Biochemist: A loop proline, flanked by methionine and glycine, marks the site on our target, an HTH gntR-type domain-containing protein from Carnobacteriaceae.

The target reads: MYLRIQPTSEIPIYTQLIYQIKKGIIKKELMPGESLPSVRSLASDIGINLHTVNKAYKLLVEEGVLVQQKKGFMVNPSVNLMMKEDQFKAFREKLEELIIDARIFNVSDEVLMDLKTEIMKILKESDEDDVV

The starting nanobody, numbered sequentially like the target, reads: EVQLVESGGGLVRAGGSLRLSCAASLRTSDSSRYAMGWFRQDPGKEREFVAAILWSSDRTSYPDSVKGRFTISKDNARNAVYLQMNNLKPEDTAVYYCAVFLDPPGDPALKQYWGQGTQVTVSS

Predicted complex (target, then binder):
């Protein structure tokens, strides 16, 4: 899995890393139970601070996306993950923000549905398909 | 509407071997299978991941506790997966469950289905 970090983005690096790991899981670039690179190895490979990688991994374990093992971290092999109450509340708040913008800028239900379909199509494709 | 049937469990002495089988009934029009795997569970505890295999390739994954001793394989023609368990230890004693992981098109939620389980007992 190849990760791309944008240091000039307003989004914190550990947040970018969390998103890209989740994206890799959804795109099936990471399989259930697959071991992730060590914190040290990944930090070296992408040129970022060990603490930043460790923070991202620990947050993913807290969410249940990763599982910590004796020797590192793996993708949670169960795909029946359920949001805790506070996670679902945060998820709903993000959706509310999108719906408010949709109302302000006259994004129709048809366009929203088309966007959902487009996003699902992209997420089921691998990044390598775009290169080759 | 996925049916999974496990077989091959039983009693074996430490150091021995067993081969588990799991056959899946899937409707080809209903879903996109992406992986199958094995889990195990002691009474009163969470299910523990044992092995998984991608259906589109032969990529496999194992936790450290079984790596090198257990091997998962598949038979596309029979819609089946197998778990070869070698050098068994008393701590491998558990109910072993087969699972299939589906990624249906148009639904962001992944699906995971379980078999009824087969008992594996490893005596010291």
């Amino acid at each position: 899995m190849y990760l791309r970090i944008q240091p000039t983005s307003e989004i914190p690096i550990y947040t970018q890393l969390i998103y890209q790991i989740k994206k890799g899981i959804i795109k099936k670039e990471l399989m259930p139970g697959e071991s992730l690179p060590s914190v040290r190895s990944l930090a070296s490979d992408i040129g970022i601070n060990l603490h930043t990688v460790n923070k991202a991994y620990k947050l993913l374990v807290e969410e249940g996306v990763l599982v910590q093992q004796k020797k590192g971290f793996m993708v949670n092999p169960s795909v029946n993950l359920m949001m805790k109450e506070d996670q679902f509340k945060a998820f709903r708040e993000k959706l509310e923000e999108l719906i408010i913008d949709a109302r302000i800028f006259n994004v129709s239900d048809e366009v929203l549905m088309d966007l959902k379909t487009e996003i699902m199509k992209i997420l089921k494709e691998s990044d390598e398909d775009d290169v080759v | 509407e996925v049916q999974l049937v496990e077989s091959g469990g039983g009693l074996v002495r430490a150091g021995g071997s067993l081969r588990l089988s799991c056959a899946a009934s899937l409707r080809t029009s209903d879903s996109s299978r992406y992986a199958m795997g094995w889990f195990r569970q002691d009474p009163g505890k969470e299910r523990e991941f044992v092995a998984a295999i991608l259906w589109s390739s032969d990529r496999t994954s194992y936790p450290d506790s079984v790596k090198g001793r257990f091997t998962i394989s598949k038979d596309n023609a029979r819609n089946a997966v197998y778990l070869q368990m070698n050098n068994l230890k008393p701590e491998d004693t558990a109910v072993y469950y087969c699972a299939v992981f589906l990624d249906p098109p148009g639904d962001p939620a992944l699906k995971q289905y379980w078999g009824q389980g087969t008992q594996v007992t490893v005596s010291s």

How do they meet?

Structural biologist: Every structure and binding effect here is a model's prediction, not an experimental result. That proline, the target's P32, lies against the binder's Y34 and F101. Nearby, the binder's R59 forms a salt bridge with target E34, and its D103 with target K28 and K124.

Biochemist: What does the first candidate, with binder mutations L54F and L110Y, do?

Structural biologist: It is expected to hurt. L54 in CDR2 rests on target M31, and L110 in CDR3 on target V79. Aromatic rings may be too bulky, but the candidate has no reliable pose to show that.

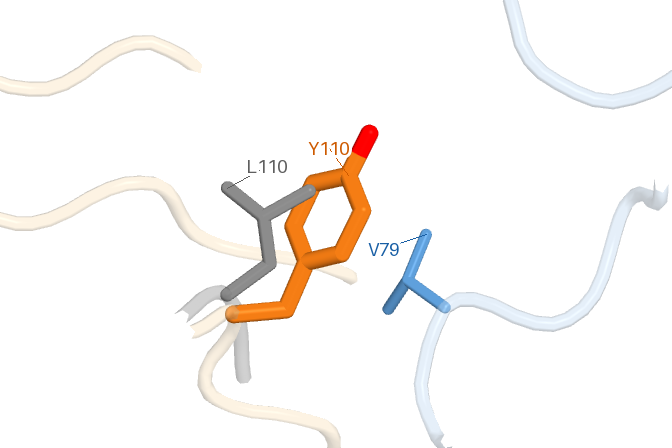
L110Y overlaid on the parent pose near target V79, with the old side chain gray, the new orange and target residues blue. Each close-up shows one of several predicted models, with close polar atoms joined by dashes; the text counts only contacts that most of the models share.

Biochemist: And S61V with P104G?

Structural biologist: The calculation disfavors them, and cannot place the binder confidently. S61 in CDR2 hydrogen-bonds to the target's P32 backbone, while P104 in CDR3 grazes target K124. Valine adds branching and glycine adds flexibility; either could be responsible.

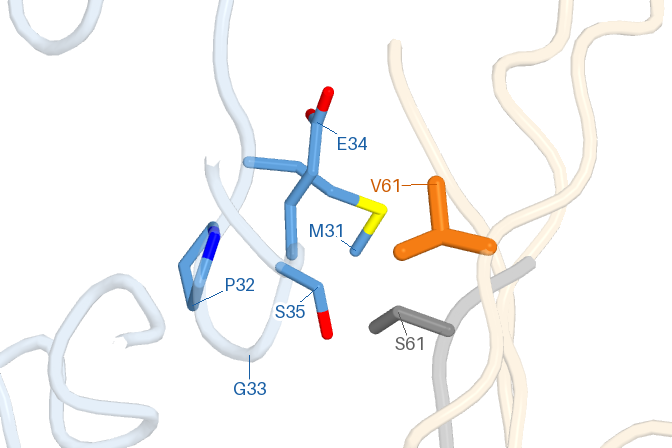
S61V beside target M31, P32 and G33.

Biochemist: What about L54R and P108V?

Structural biologist: This candidate ranks far higher and becomes the parent sequence. Where leucine lay on target M31, arginine hydrogen-bonds to the backbone of target K28 and D127, a job suited to its long reach and many donors. V108 in CDR3 keeps proline's contact with target M120, and the binder's Q112 gains a bond to the target's P77 backbone. Arginine offers the more visible explanation, but neither mutation is tested alone.

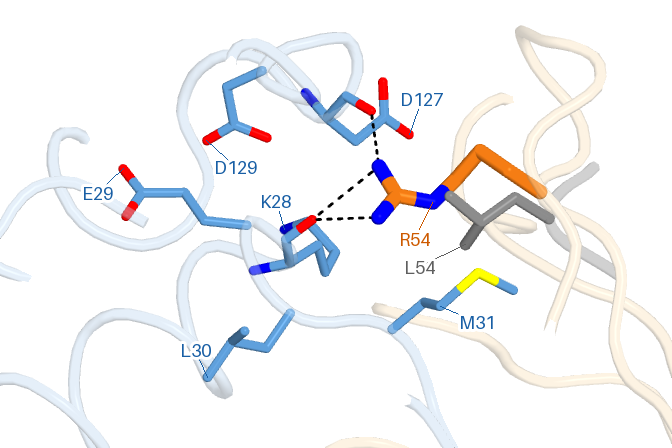
L54R near target K28, M31 and D127.

Biochemist: Next, R33L and P104N?

Structural biologist: They are predicted to be neutral, so the parent stays. Neither residue at CDR1 position 33 holds a steady target contact. N104 bonds to target K124 through its backbone, as proline now does, so that link apparently doesn't require the ring.

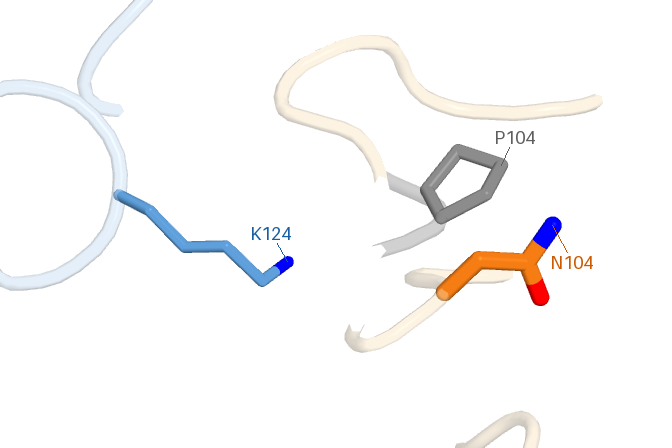
P104N beside target K124.

Biochemist: How do R54E and R59K fare?

Structural biologist: They rank far lower, with no dependable pose. Glutamate cannot donate R54's hydrogen bonds to the target backbone. R59, also in CDR2, binds the target's E29 backbone, lies on M31 and pairs with E34; lysine keeps the charge but lacks the flat, multi-donor tip.

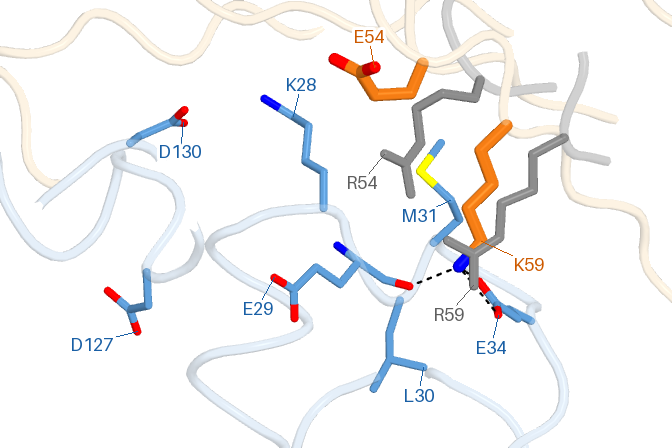
R54E and R59K near target K28, E29, E34 and D127.

Biochemist: What happens with D103I and P104W?

Structural biologist: They are predicted to be very harmful. Isoleucine cannot replace D103's salt bridges to target K28 and K124, and tryptophan adds bulk next door. Losing the charge is a plausible cause, though the new pose is uncertain.

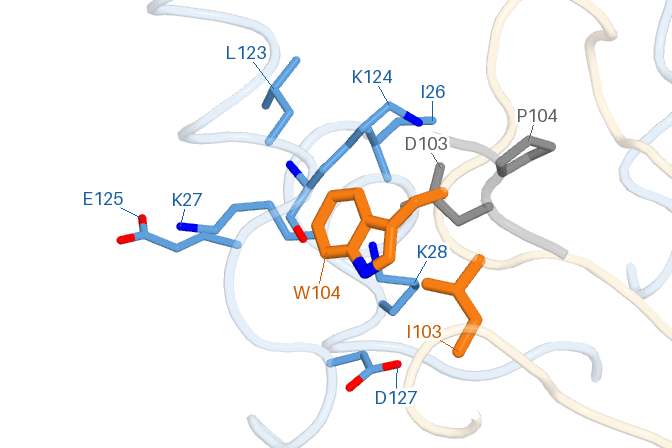
D103I and P104W overlaid on the parent pose near target K28 and K124.

Biochemist: And R54P with F101Y?

Structural biologist: The pair is disfavored by the calculation. Proline touches target M31 but gives up arginine's backbone bonds. In CDR3, Y101 retains phenylalanine's contacts with target P32 and V79, and adds a hydrogen bond to the P77 backbone. I infer that the loss at 54 outweighs any gain at 101.

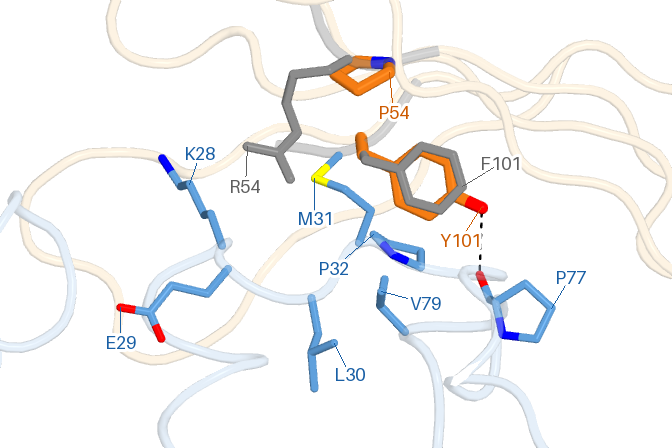
R54P and F101Y near target K28, M31, P32 and P77.

Biochemist: Where do I53G and G106P land?

Structural biologist: Far lower in the ranking, without a trustworthy pose. I53 in CDR2 only brushes target M31, as G106 in CDR3 does target K124, so contacts explain little. Adding a glycine and a proline may reshape the loops.

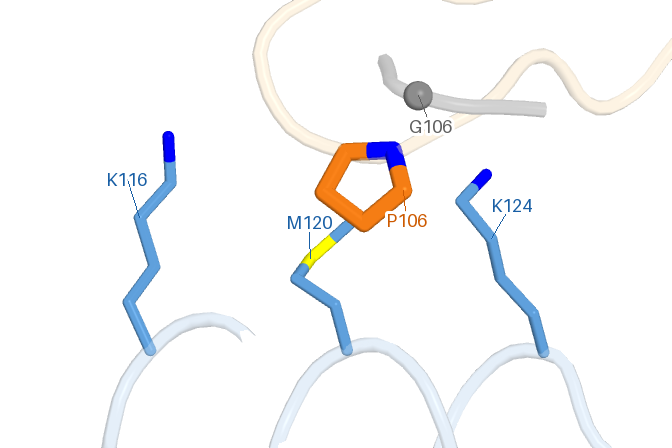
G106P overlaid on the parent pose near target K116, M120 and K124.

Biochemist: What of R59Y and P104E?

Structural biologist: They are expected to hurt badly, and the pose is unresolved. Tyrosine cannot form R59's salt bridge to target E34. Glutamate at 104 might seem to suit target K124, but the parent's bond there uses the binder's backbone.

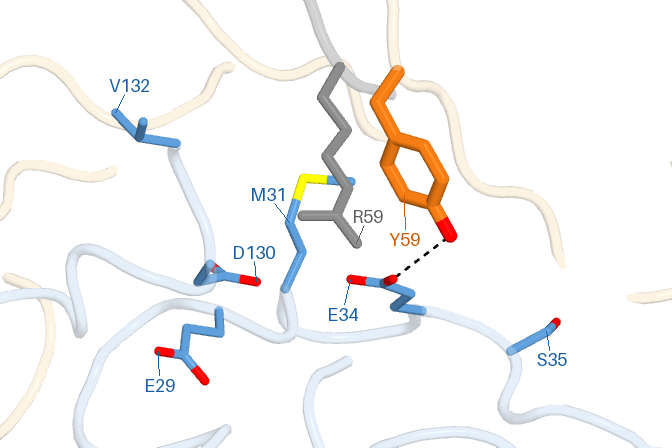
R59Y near target E29, M31 and E34.

Biochemist: And T60Y with L110Y?

Structural biologist: The prediction is strongly deleterious. Position 60 in CDR2 skims target M31 either way. Y110 keeps leucine's contact with target V79 and reaches I26, hydrogen-bonding to its backbone. However, the binder's F49 loses target M74, R59 loses M31, and Q112 loses its P77 bond. The added bulk may unsettle the wider fit.

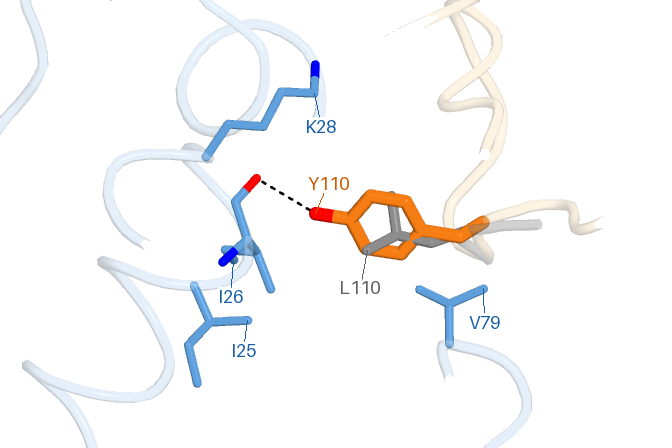
L110Y near target I26 and V79.

Biochemist: How about R33S and S61A?

Structural biologist: They are predicted to be harmless but no improvement, leaving the parent unchanged. Position 33 still has no steady partner. Alanine trades serine's bond to the target's P32 backbone for contact with G33, suggesting that small size matters more than the hydroxyl.

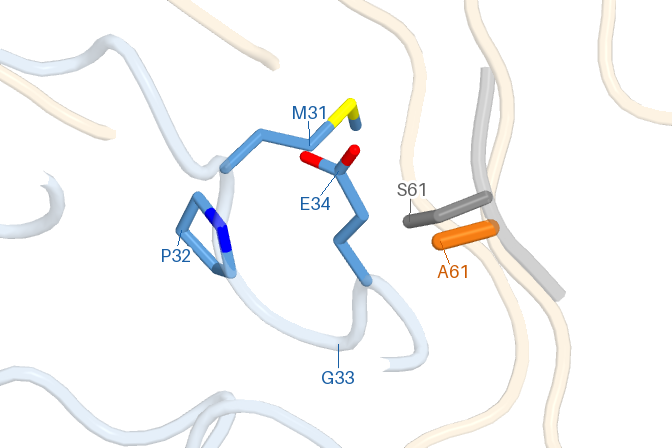
S61A beside target P32 and G33.

Biochemist: What do R59Q and D107Y give?

Structural biologist: A candidate that ranks far lower and has no settled pose. Glutamine lacks the charge to pair with target E34. D107 in CDR3 bonds to target K124 through its backbone, which tyrosine might displace. The two effects cannot be separated.

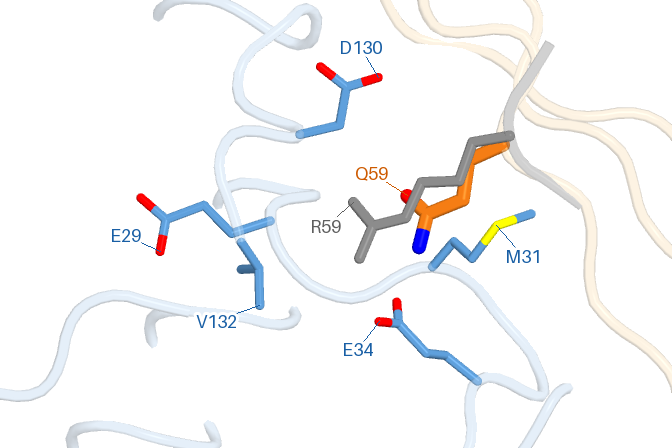
R59Q overlaid on the parent pose near target E29, M31 and E34.

Biochemist: And T60V with P104D?

Structural biologist: The calculation strongly disfavors them and finds no convincing pose. T60 hardly meets target M31, and aspartate could in principle keep P104's backbone bond to target K124, so the contacts leave this unexplained. Both acids tried at 104 fare poorly, though always alongside another mutation.

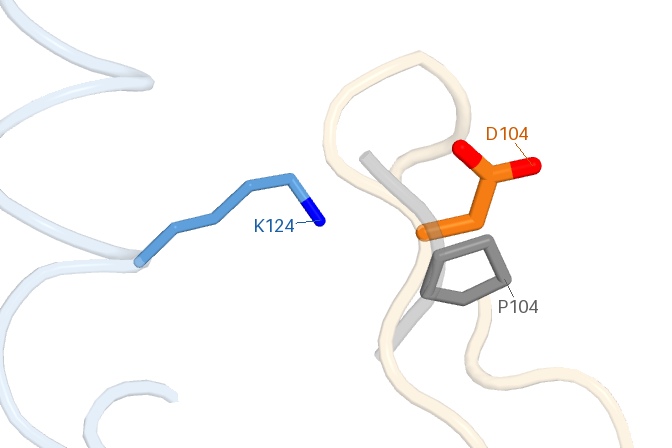
P104D overlaid on the parent pose beside target K124.

Biochemist: What about F101Y with G106D?

Structural biologist: They are predicted to be beneficial, and both enter the parent sequence. Tyrosine again keeps the ring against target P32 and V79 while bonding to the P77 backbone, now with the binder's R54 intact. D106 has no steady contact, where glycine grazed target K124. The hydroxyl is the likelier contributor, although aspartate could act on loop shape.

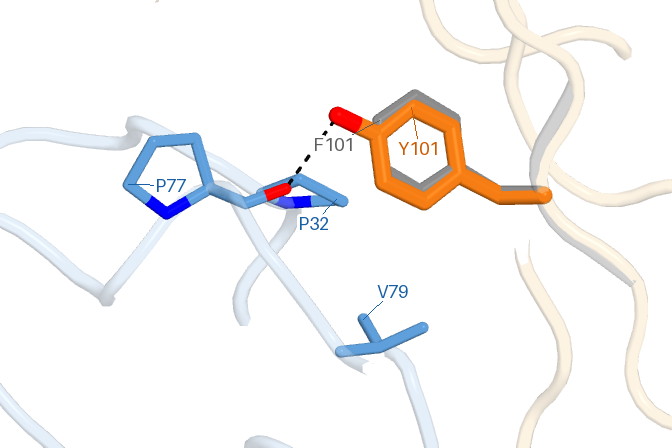
F101Y among target P32, P77 and V79.

Biochemist: How do V108T and Q112V compare with that parent?

Structural biologist: They rank lower, and the pose shifts. The more polar threonine loses valine's contact with target M120. In CDR3, Q112 bonded to the backbone of target P77 and V79; valine's side chain cannot, and touches P32 instead. The binder's Y34 also leaves target K28 and P32, while its R33 approaches the like-charged target K27.

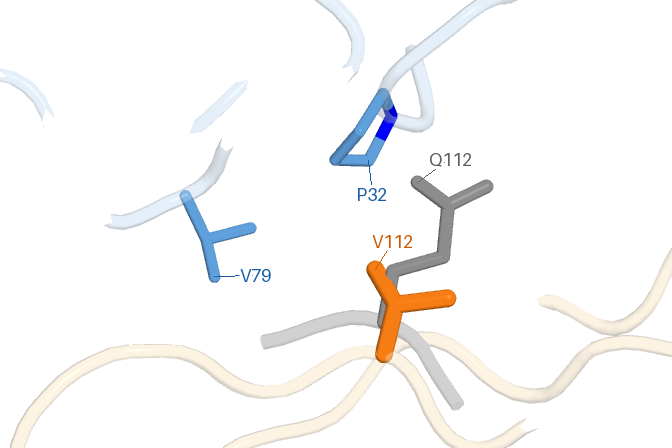
Q112V near target P32 and V79, with the parent overlaid on the new pose.

Biochemist: And Y34Q with L110Y?

Structural biologist: Expect them to hurt considerably. Y34 in CDR1 covers target K28 and P32, whereas glutamine keeps only K28, probably because a ring fits better against proline. Y110 adds target K28 to its V79 contact, yet every candidate carrying it ranks below its parent.

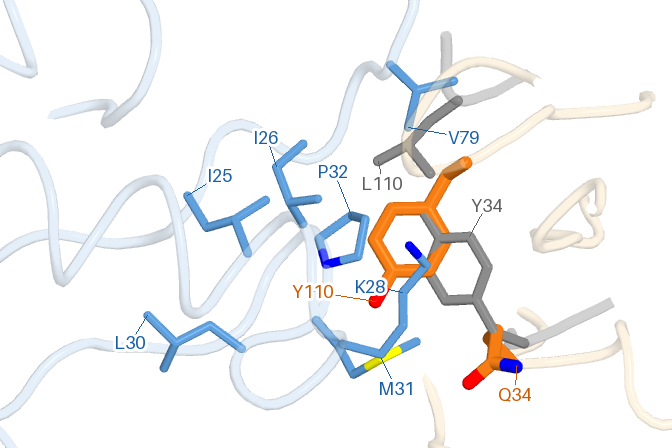
Y34Q and L110Y near target K28, P32 and V79.

Biochemist: What follows from Y34R and Y101T?

Structural biologist: They are predicted to be highly deleterious, and the binder moves. R34 abandons target K28 and P32 for a bond to the I26 backbone. T101 retains target V79 but loses P32 and the P77 bond. Removing both rings from that proline plausibly unseats the binder.

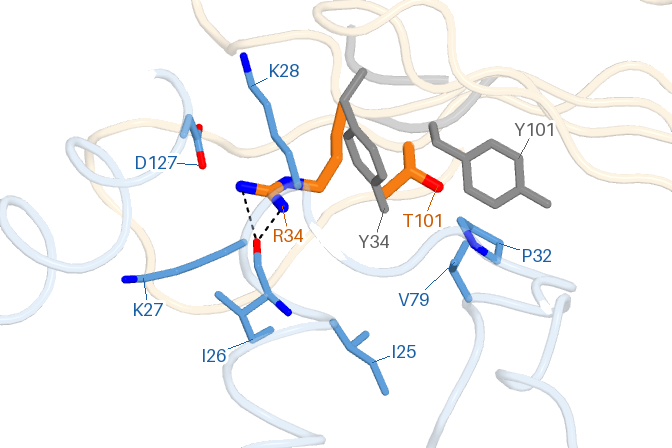
Y34R and Y101T near target I26, K28, P32 and V79.

Biochemist: And Y101F with D107S?

Structural biologist: They rank far lower, with the pose in doubt. Phenylalanine removes the hydroxyl that reaches target P77, and serine may disturb D107's backbone bond to target K124. Earlier parents have a pose with F101, so I suspect D107S or the combination.

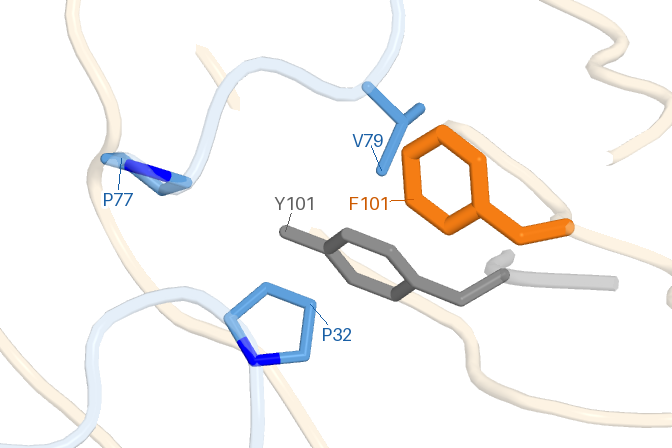
Y101F among target P32, P77 and V79.

Biochemist: Which design comes out best overall?

Structural biologist: The one carrying L54R, F101Y, G106D and P108V. It ranks far above the start, with a confidently predicted interface.

Its sequence is: EVQLVESGGGLVRAGGSLRLSCAASLRTSDSSRYAMGWFRQDPGKEREFVAAIRWSSDRTSYPDSVKGRFTISKDNARNAVYLQMNNLKPEDTAVYYCAVYLDPPDDVALKQYWGQGTQVTVSS

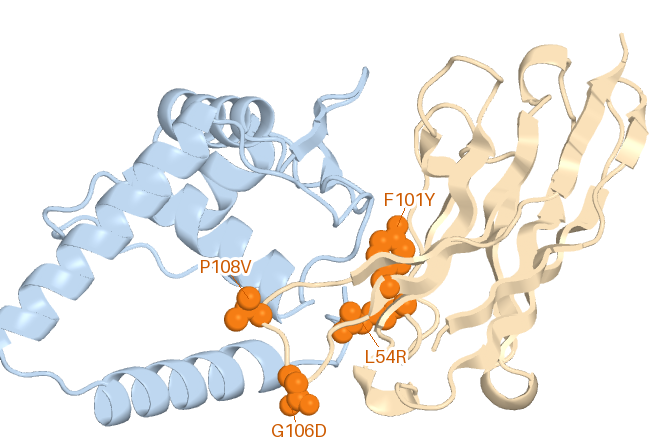
The final complex, target pale blue and binder pale orange, with side chains that differ from the start as orange spheres.

Biochemist: So what does this target want from a binder?

Structural biologist: The predictions favor aromatic rings at binder positions 34 and 101 around target P32, with tyrosine at 101 also reaching the P77 backbone. They favor arginines at 54 and 59 along the target's K28 to E34 loop, and aspartate at 103 between target K28 and K124. Compact hydrophobic residues at 108 and 110 suit target M120 and V79, while Q112 bonds to the target backbone and framework F39 and F49 rest on target P77.

Binder position 33 appears tolerant, and 61 seems best kept small. The calculations discourage replacing either interface arginine, removing the rings or the acids at 103 and 107, and putting tyrosine at 110. Because the mutations come in pairs, each single-position preference remains an inference.